# Side-chain changes in a minibinder against an ABC transporter protein

The target is the macrolide ABC transporter ATP-binding protein from Actinomycetes.

Target sequence: METTQIRIQGVSRIYTSEAETVVAVDSIDFTAQEGEFICLHGASGSGKTTILNLLAGLVEPSSGEITVAGNDLGTMSQENKTKLRRTVVGMVHQDDALIDEFTAVENVALPLEVDETPLDVALTAALHELDRVGLADLAKRFPHQMSGGQRQRVGIARALIGNRKILLADEPTGSLDSRSAQTVYEILSEIAASGVLVIVASHDPECRKYATRVLEVRDGSLLVPAGSAS

Starting binder: MKKFTPEELAILKRFFRQAKKIVNKELKERGLNLSELDPDDPEQPSILAKLILIQRLVRQGIVSDEDFDEEDEEEVTIEEVKKILEQ

The predicted pose of the binder on its target:
Amino acid sequence: METTQIRIQGVSRIYTSEAETVVAVDSIDFTAQEGEFICLHGASGSGKTTILNLLAGLVEPSSGEITVAGNDLGTMSQENKTKLRRTVVGMVHQDDALIDEFTAVENVALPLEVDETPLDVALTAALHELDRVGLADLAKRFPHQMSGGQRQRVGIARALIGNRKILLADEPTGSLDSRSAQTVYEILSEIAASGVLVIVASHDPECRKYATRVLEVRDGSLLVPAGSAS
Amino acid sequence: MKKFTPEELAILKRFFRQAKKIVNKELKERGLNLSELDPDDPEQPSILAKLILIQRLVRQGIVSDEDFDEEDEEEVTIEEVKKILEQ
Repeated sequence: METTQIRIQGVSRIYTSEAETVVAVDSIDFTAQEGEFICLHGASGSGKTTILNLLAGLVEPSSGEITVAGNDLGTMSQENKTKLRRTVVGMVHQDDALIDEFTAVENVALPLEVDETPLDVALTAALHELDRVGLADLAKRFPHQMSGGQRQRVGIARALIGNRKILLADEPTGSLDSRSAQTVYEILSEIAASGVLVIVASHDPECRKYATRVLEVRDGSLLVPAGSAS
Repeated sequence: MKKFTPEELAILKRFFRQAKKIVNKELKERGLNLSELDPDDPEQPSILAKLILIQRLVRQGIVSDEDFDEEDEEEVTIEEVKKILEQ
């Protein structure tokens, strides 16, 4: 049951314009399993966001192969990649992107409603996901009635609904104070412990403390950890 | 069975026309169909809110494609629609 959930083999992403060529990701290789908490650690512009976008199927690799939950992304239509994101791969962004006119539970239910799940079923499932992030009591609150940390936890619940097994988070604590960030990391750690593969792109050194594995990212490459024997 | 006053129905149908125009325009400009919408994408929340409310109106039999036209009308907010639907 503990199968490889993600496999990246020789993947590069290169942007070419008339003026220049930019290598955003430079021939990276790695695998990731259920239940890992992986920190993609690096500075702004190191390639972290591009790596997450490649894993989510939002960006095509220029070369190499990507497999996510047994699916070779290179053979999938855009429609099937979007379906993968609705059912397997959840994403969290630094800006929570909640709908201000919807309550917390209504925001969490959105991925199911887009897939035409009946409203009552979607809201019931959404309440269970909110309970998972410690917000069941705030289910009827609107985003403006919640703190930034609470809004991010709503975003995490939304990204997990539909039994999604992979969570990709791009700077999920970048707008939060240290106490709120700690709560988010603790929740992400519990989510990983439950069998979800969690990958966090962050420049925050605190993320390393919660990770089961740290990948250093610089200039589009994954660096060999200091002190590693080759 | 929920019943709406004539005024409430007019508001809901006006929202449907307005929101459908906006959703159709955004999908065309982005080159997307409905199956390609991504609820986790921070650039899509406005479209998703409108789409979900359109779907609820159609599913409840409040509106149909026959209610759609291209005429410009006064804006109806999502909050107004939710208030009517949730009474």

All structures and binding changes here are computed predictions, not observations.

1. The binder is modified through I52N, and its predicted affinity falls sharply. In helix 2, I52 rests against target L110, E113 and V114, whereas the asparagine design cannot be placed reliably. A polar amide probably suits this largely nonpolar patch poorly. The starting design remains the incumbent.

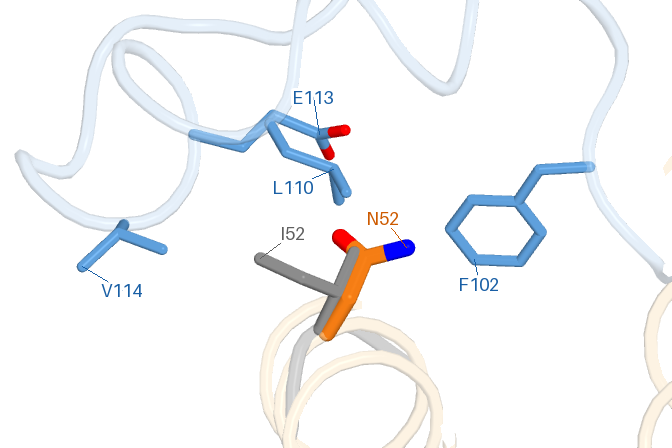
I52N overlaid on the earlier pose, with the old side chain gray, the new one orange, and target F102, L110, E113 and V114 blue. These views use one predicted model apiece and draw its polar contacts as dashes; the text counts only contacts that most of the models share.

2. Within the binder, E36D leaves predicted affinity about the same. Either loop residue only grazes target Q78, E79 and T82, so shortening the side chain while keeping its charge seems to disturb little. The change is not retained.

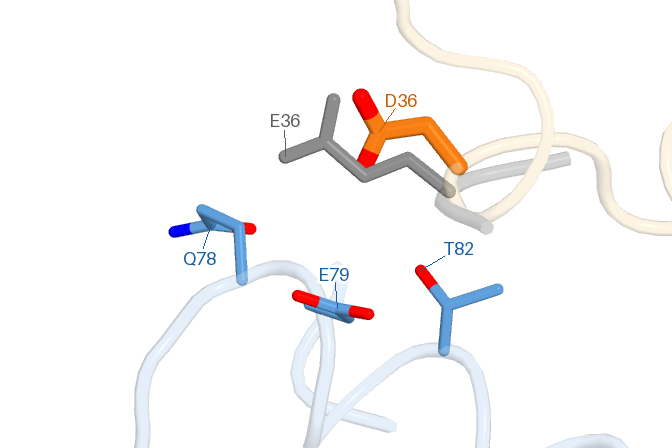
E36D beside target Q78, E79 and T82.

3. The binding prediction for I52G is a large loss. Glycine removes the side chain that meets target L110, E113 and V114, and no dependable bound arrangement emerges. Lost nonpolar contact could explain both this result and asparagine's, and glycine may also loosen the helix. The incumbent stands.

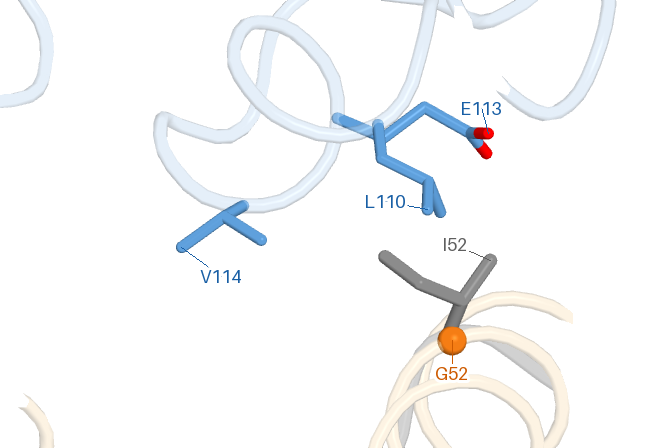
I52G overlaid on the earlier pose, with target L110, E113 and V114.

4. With S35N, computed affinity holds steady. Both small polar loop residues touch and hydrogen-bond to target E79, while their backbone bonds to target R86. Asparagine appears to do serine's job, and an added contact between binder L53 and target F102 brings no evident benefit. S35 stays.

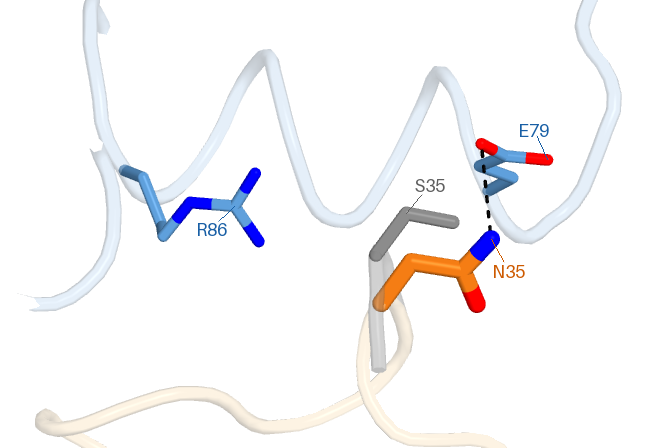
S35N with target E79 and R86.

5. Together, S35H, D40Q and P42T decrease predicted affinity. In the incumbent, S35 bonds to target E79, and P42 in helix 2 leans on target H93. The binder's loop residue D40 hydrogen-bonds with target M91 and H93 and forms a salt bridge with target R164. The new design's placement is uncertain, so no single change can be blamed, and none is kept.

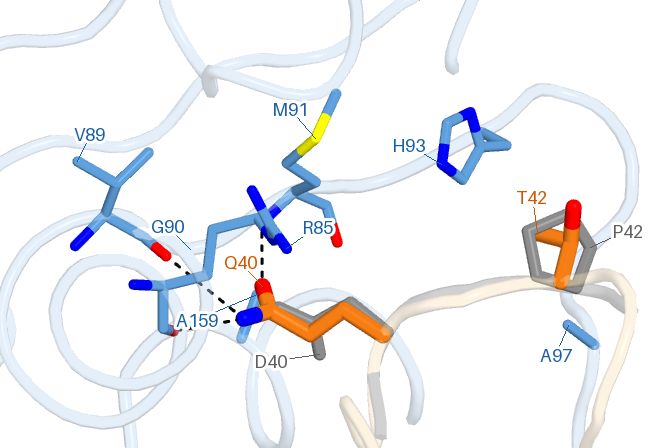
D40Q and P42T near target R85, M91, H93 and A97.

6. For I52V, the prediction is a gain in binding. Valine keeps target L110 and E113 and trades V114 for F102, which binder L53 now also meets. Still branched and nonpolar but one carbon smaller, it may let helix 2 sit more comfortably. This design becomes the incumbent.

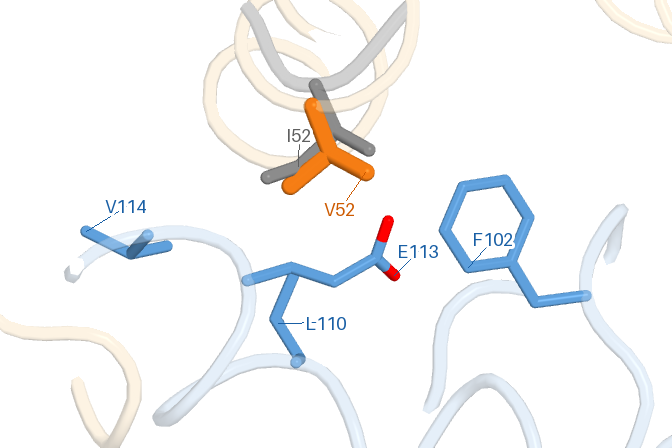
I52V among target F102, L110, E113 and V114.

7. The binder takes N24E and L48A, and its modelled affinity drops steeply. N24 in helix 1 has no lasting target contact, while L48 in helix 2 lies against target L110. Trimming that leucine is the likelier cause, but the changes come together and yield no trustworthy complex. Both are discarded.

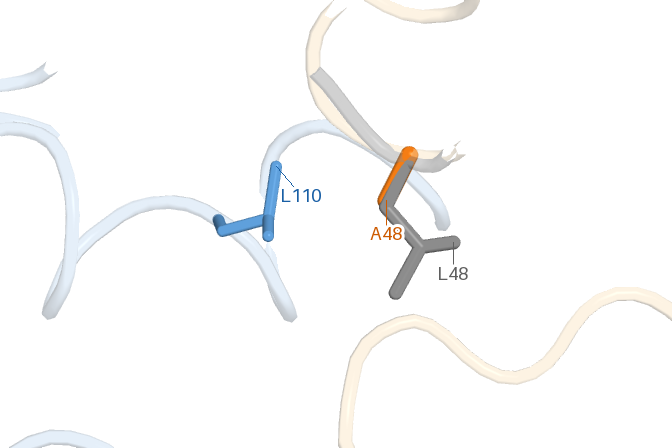
L48A opposite target L110.

8. In combination, the binder changes P45L, E73D and E79A increase predicted affinity. P45 only brushes target A97 and I99, whereas leucine settles against A97, L98 and I99. Binder P42 also gains target A97, and V52 reaches target V114. Binder position 73 stays out of contact, and position 79 largely releases target E101. Fuller nonpolar packing from helix 2 plausibly explains the gain, though P45L is not tested alone. All three changes carry forward.

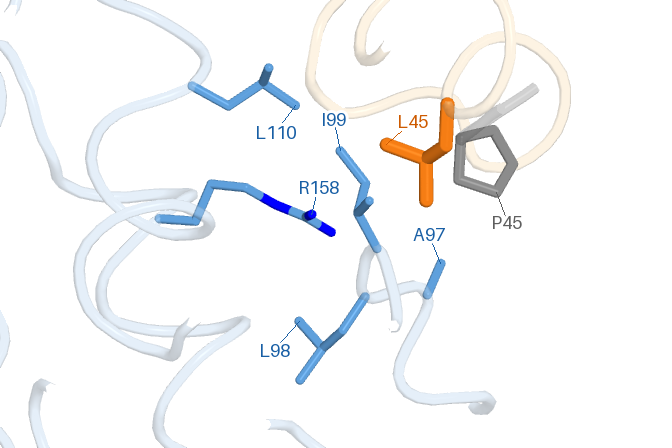
P45L with target A97, L98, I99, L110 and R158.

9. The computed result for D40S, L45F and A49G is a loss of binding. Serine gives up the salt bridge to target R164 and the bond to the target's M91 backbone. Phenylalanine meets target A97 and R158 but leaves L98 and I99, and glycine scarcely reaches target I99 and F102, where alanine fits closely. Any of these could contribute, and the incumbent remains.

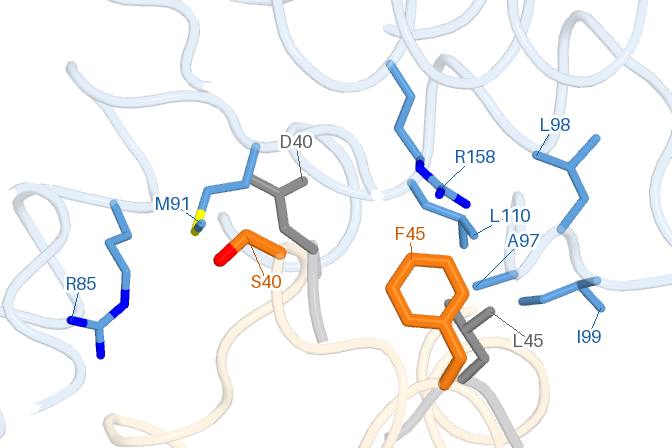
D40S and L45F near target M91, A97, L98, I99 and R158.

10. When the binder is modified through D40S and E86D, its predicted affinity rises. Serine still touches target M91 but lacks aspartate's hydrogen bonds and its bridge to target R164, which therefore looks dispensable. Binder D38 gains target T82, L45 loses target L98 and I99, and D86 in helix 4 remains near the like-charged target E106. These contacts do not readily explain the gain. Both changes enter the incumbent.

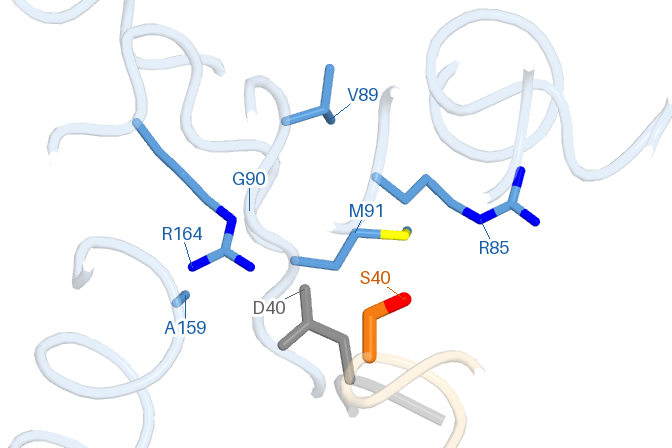
D40S beside target R85, M91 and R164.

11. Jointly, F16Y, E29K and S40N barely alter expected affinity. The first two lie in helix 1, without sustained target contact. Asparagine adds hydrogen bonds to the target backbone at R85, V89 and M91, which may merely repay the cost of stripping water from its amide. The incumbent is unchanged.

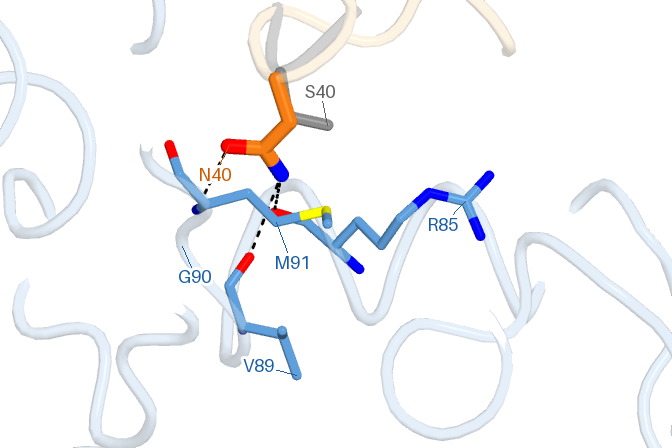
S40N with target R85, V89, G90 and M91.

12. The binding prediction for V23I, L32I and F68L is a gain. These positions, in helix 1, a loop and helix 3 respectively, make no persistent target contact before or after. Contacts thus offer no explanation, though the binder's internal packing may improve. All three are adopted.

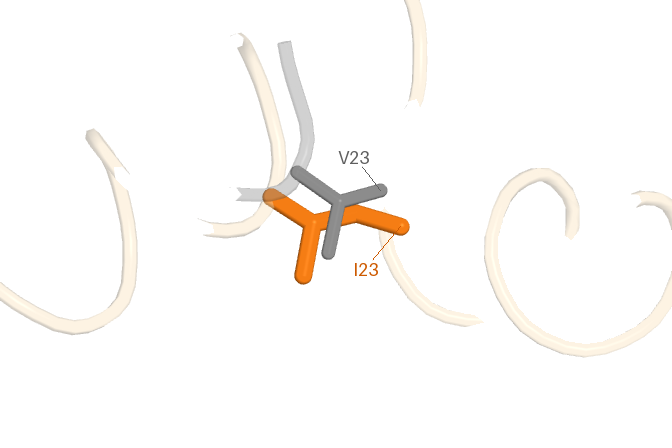
V23I, with no target residue near enough to draw.

13. With L37W, D38Y and V52I, modelled affinity falls a long way. The binder loop loses D38's salt bridge to target R85 and L37's backbone bond to target R86. Tryptophan spreads over target R85, R86, P111, A159 and R164, tyrosine bonds to the target backbone, and the binder shifts. Isoleucine keeps valine's partners but reverses an earlier favorable change, so the bulky rings may not bear all the blame. The incumbent stands.

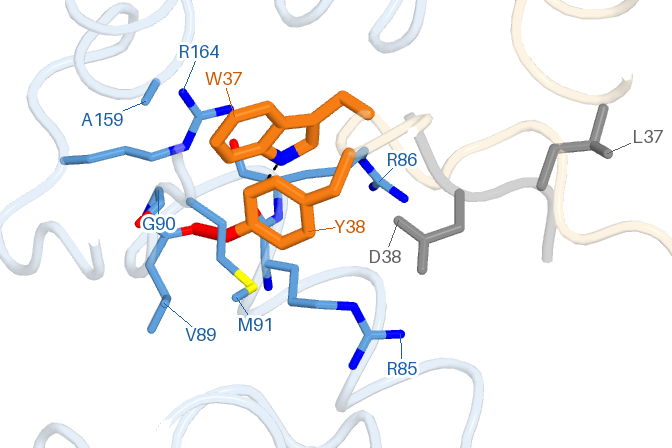
L37W and D38Y near target R85, R86, M91 and R164, with the old binder overlaid on the new pose.

14. Within the binder, Q18N, L48V and L85Y leave predicted affinity roughly level. Valine only skims target L110 and V114, which the longer leucine presses against. Tyrosine in helix 4 just reaches target L119, and position 18 stays off the interface. Opposing effects could be hidden in such a group, which is not retained.

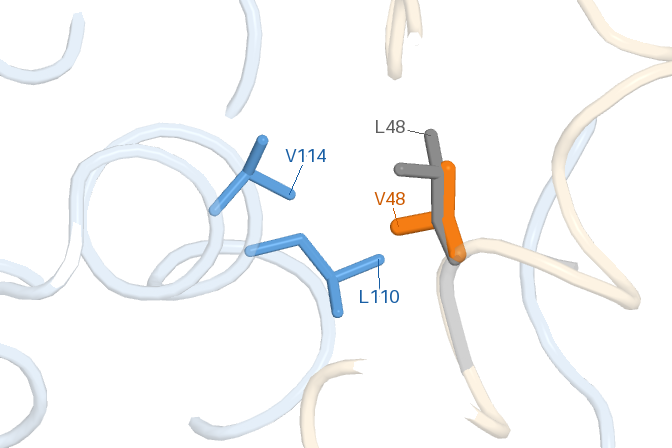
L48V facing target L110 and V114.

15. For Q18N alone, the computed outcome is a gain in binding. Neither amide at this helix 1 position engages the target steadily, so contacts do not explain it. The result suggests that L48V and L85Y together cancel this benefit in design 14. Q18N joins the incumbent.

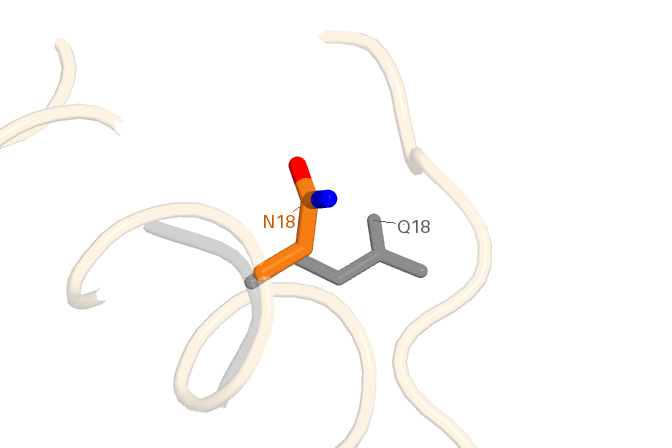
Q18N, with no target residue close enough to show.

16. The binder receives R56Q, E75I and I78A, and its predicted affinity falls steeply. From helix 2, R56 forms salt bridges with target E106 and E113 and lies along target L119, while the shorter, neutral glutamine holds none of these. Binder position 75 stays out of contact, and A78 still meets target E101. Lost charge pairing is the likeliest cause, although it is not isolated. None is kept.

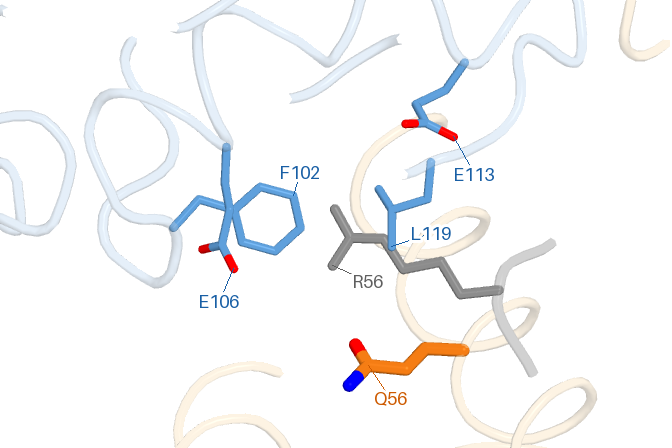
R56Q with target F102, E106, E113 and L119.

17. Together, N24E, S40N and L53I make little difference to computed affinity. Asparagine again bonds to the target backbone at R85, V89 and M91 without evident benefit, and isoleucine preserves leucine's contact with target F102. Binder E24, off the interface, is tolerated here, which strengthens the suspicion of L48A in design 7. The incumbent remains.

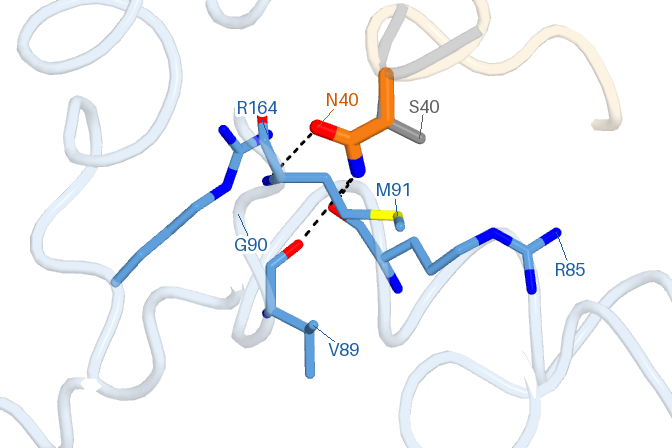
S40N near target R85, V89, G90, M91 and R164.

Design 15 is the best overall, with a confidently modelled interface and far better predicted binding than the start. It carries Q18N, V23I, L32I, D40S, P45L, I52V, F68L, E73D, E79A and E86D.

Final binder: MKKFTPEELAILKRFFRNAKKIINKELKERGINLSELDPSDPEQLSILAKLVLIQRLVRQGIVSDEDLDEEDDEEVTIAEVKKILDQ

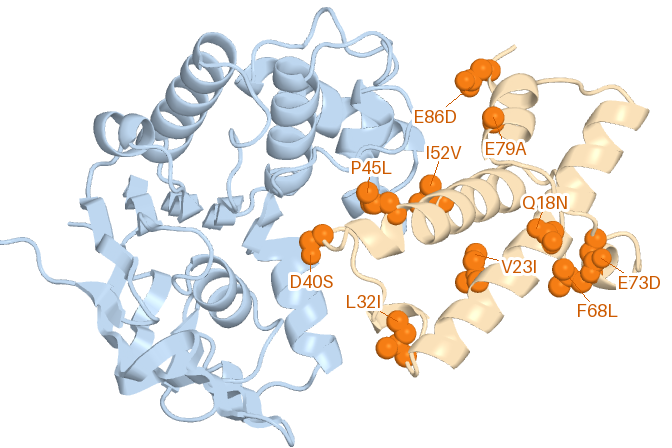
The final complex, with the target pale blue, the binder pale orange and side chains that differ from the start as orange spheres.

The predictions favor a nonpolar face on helix 2, with binder L45, L48, A49, V52 and L53 covering target A97, I99, F102, L110 and V114. Size appears to matter: valine is preferred to isoleucine at 52, and grouped changes point to leucine at 45 and 48. Beside this face, they favor positive side chains, with binder R56 pairing with target E106 and E113 and the unvaried binder K82 also meeting E106.

In the modelled loop, binder D38 supplies an acid for target R85, and position 35 accepts serine or asparagine opposite target E79. Serine suffices at 40, where extra hydrogen bonds show no clear advantage. The predictions argue most directly against asparagine or glycine at 52 and, less certainly, against alanine at 48, a neutral residue at 56, glycine at 49, and bulky aromatics at 37, 38 and 45.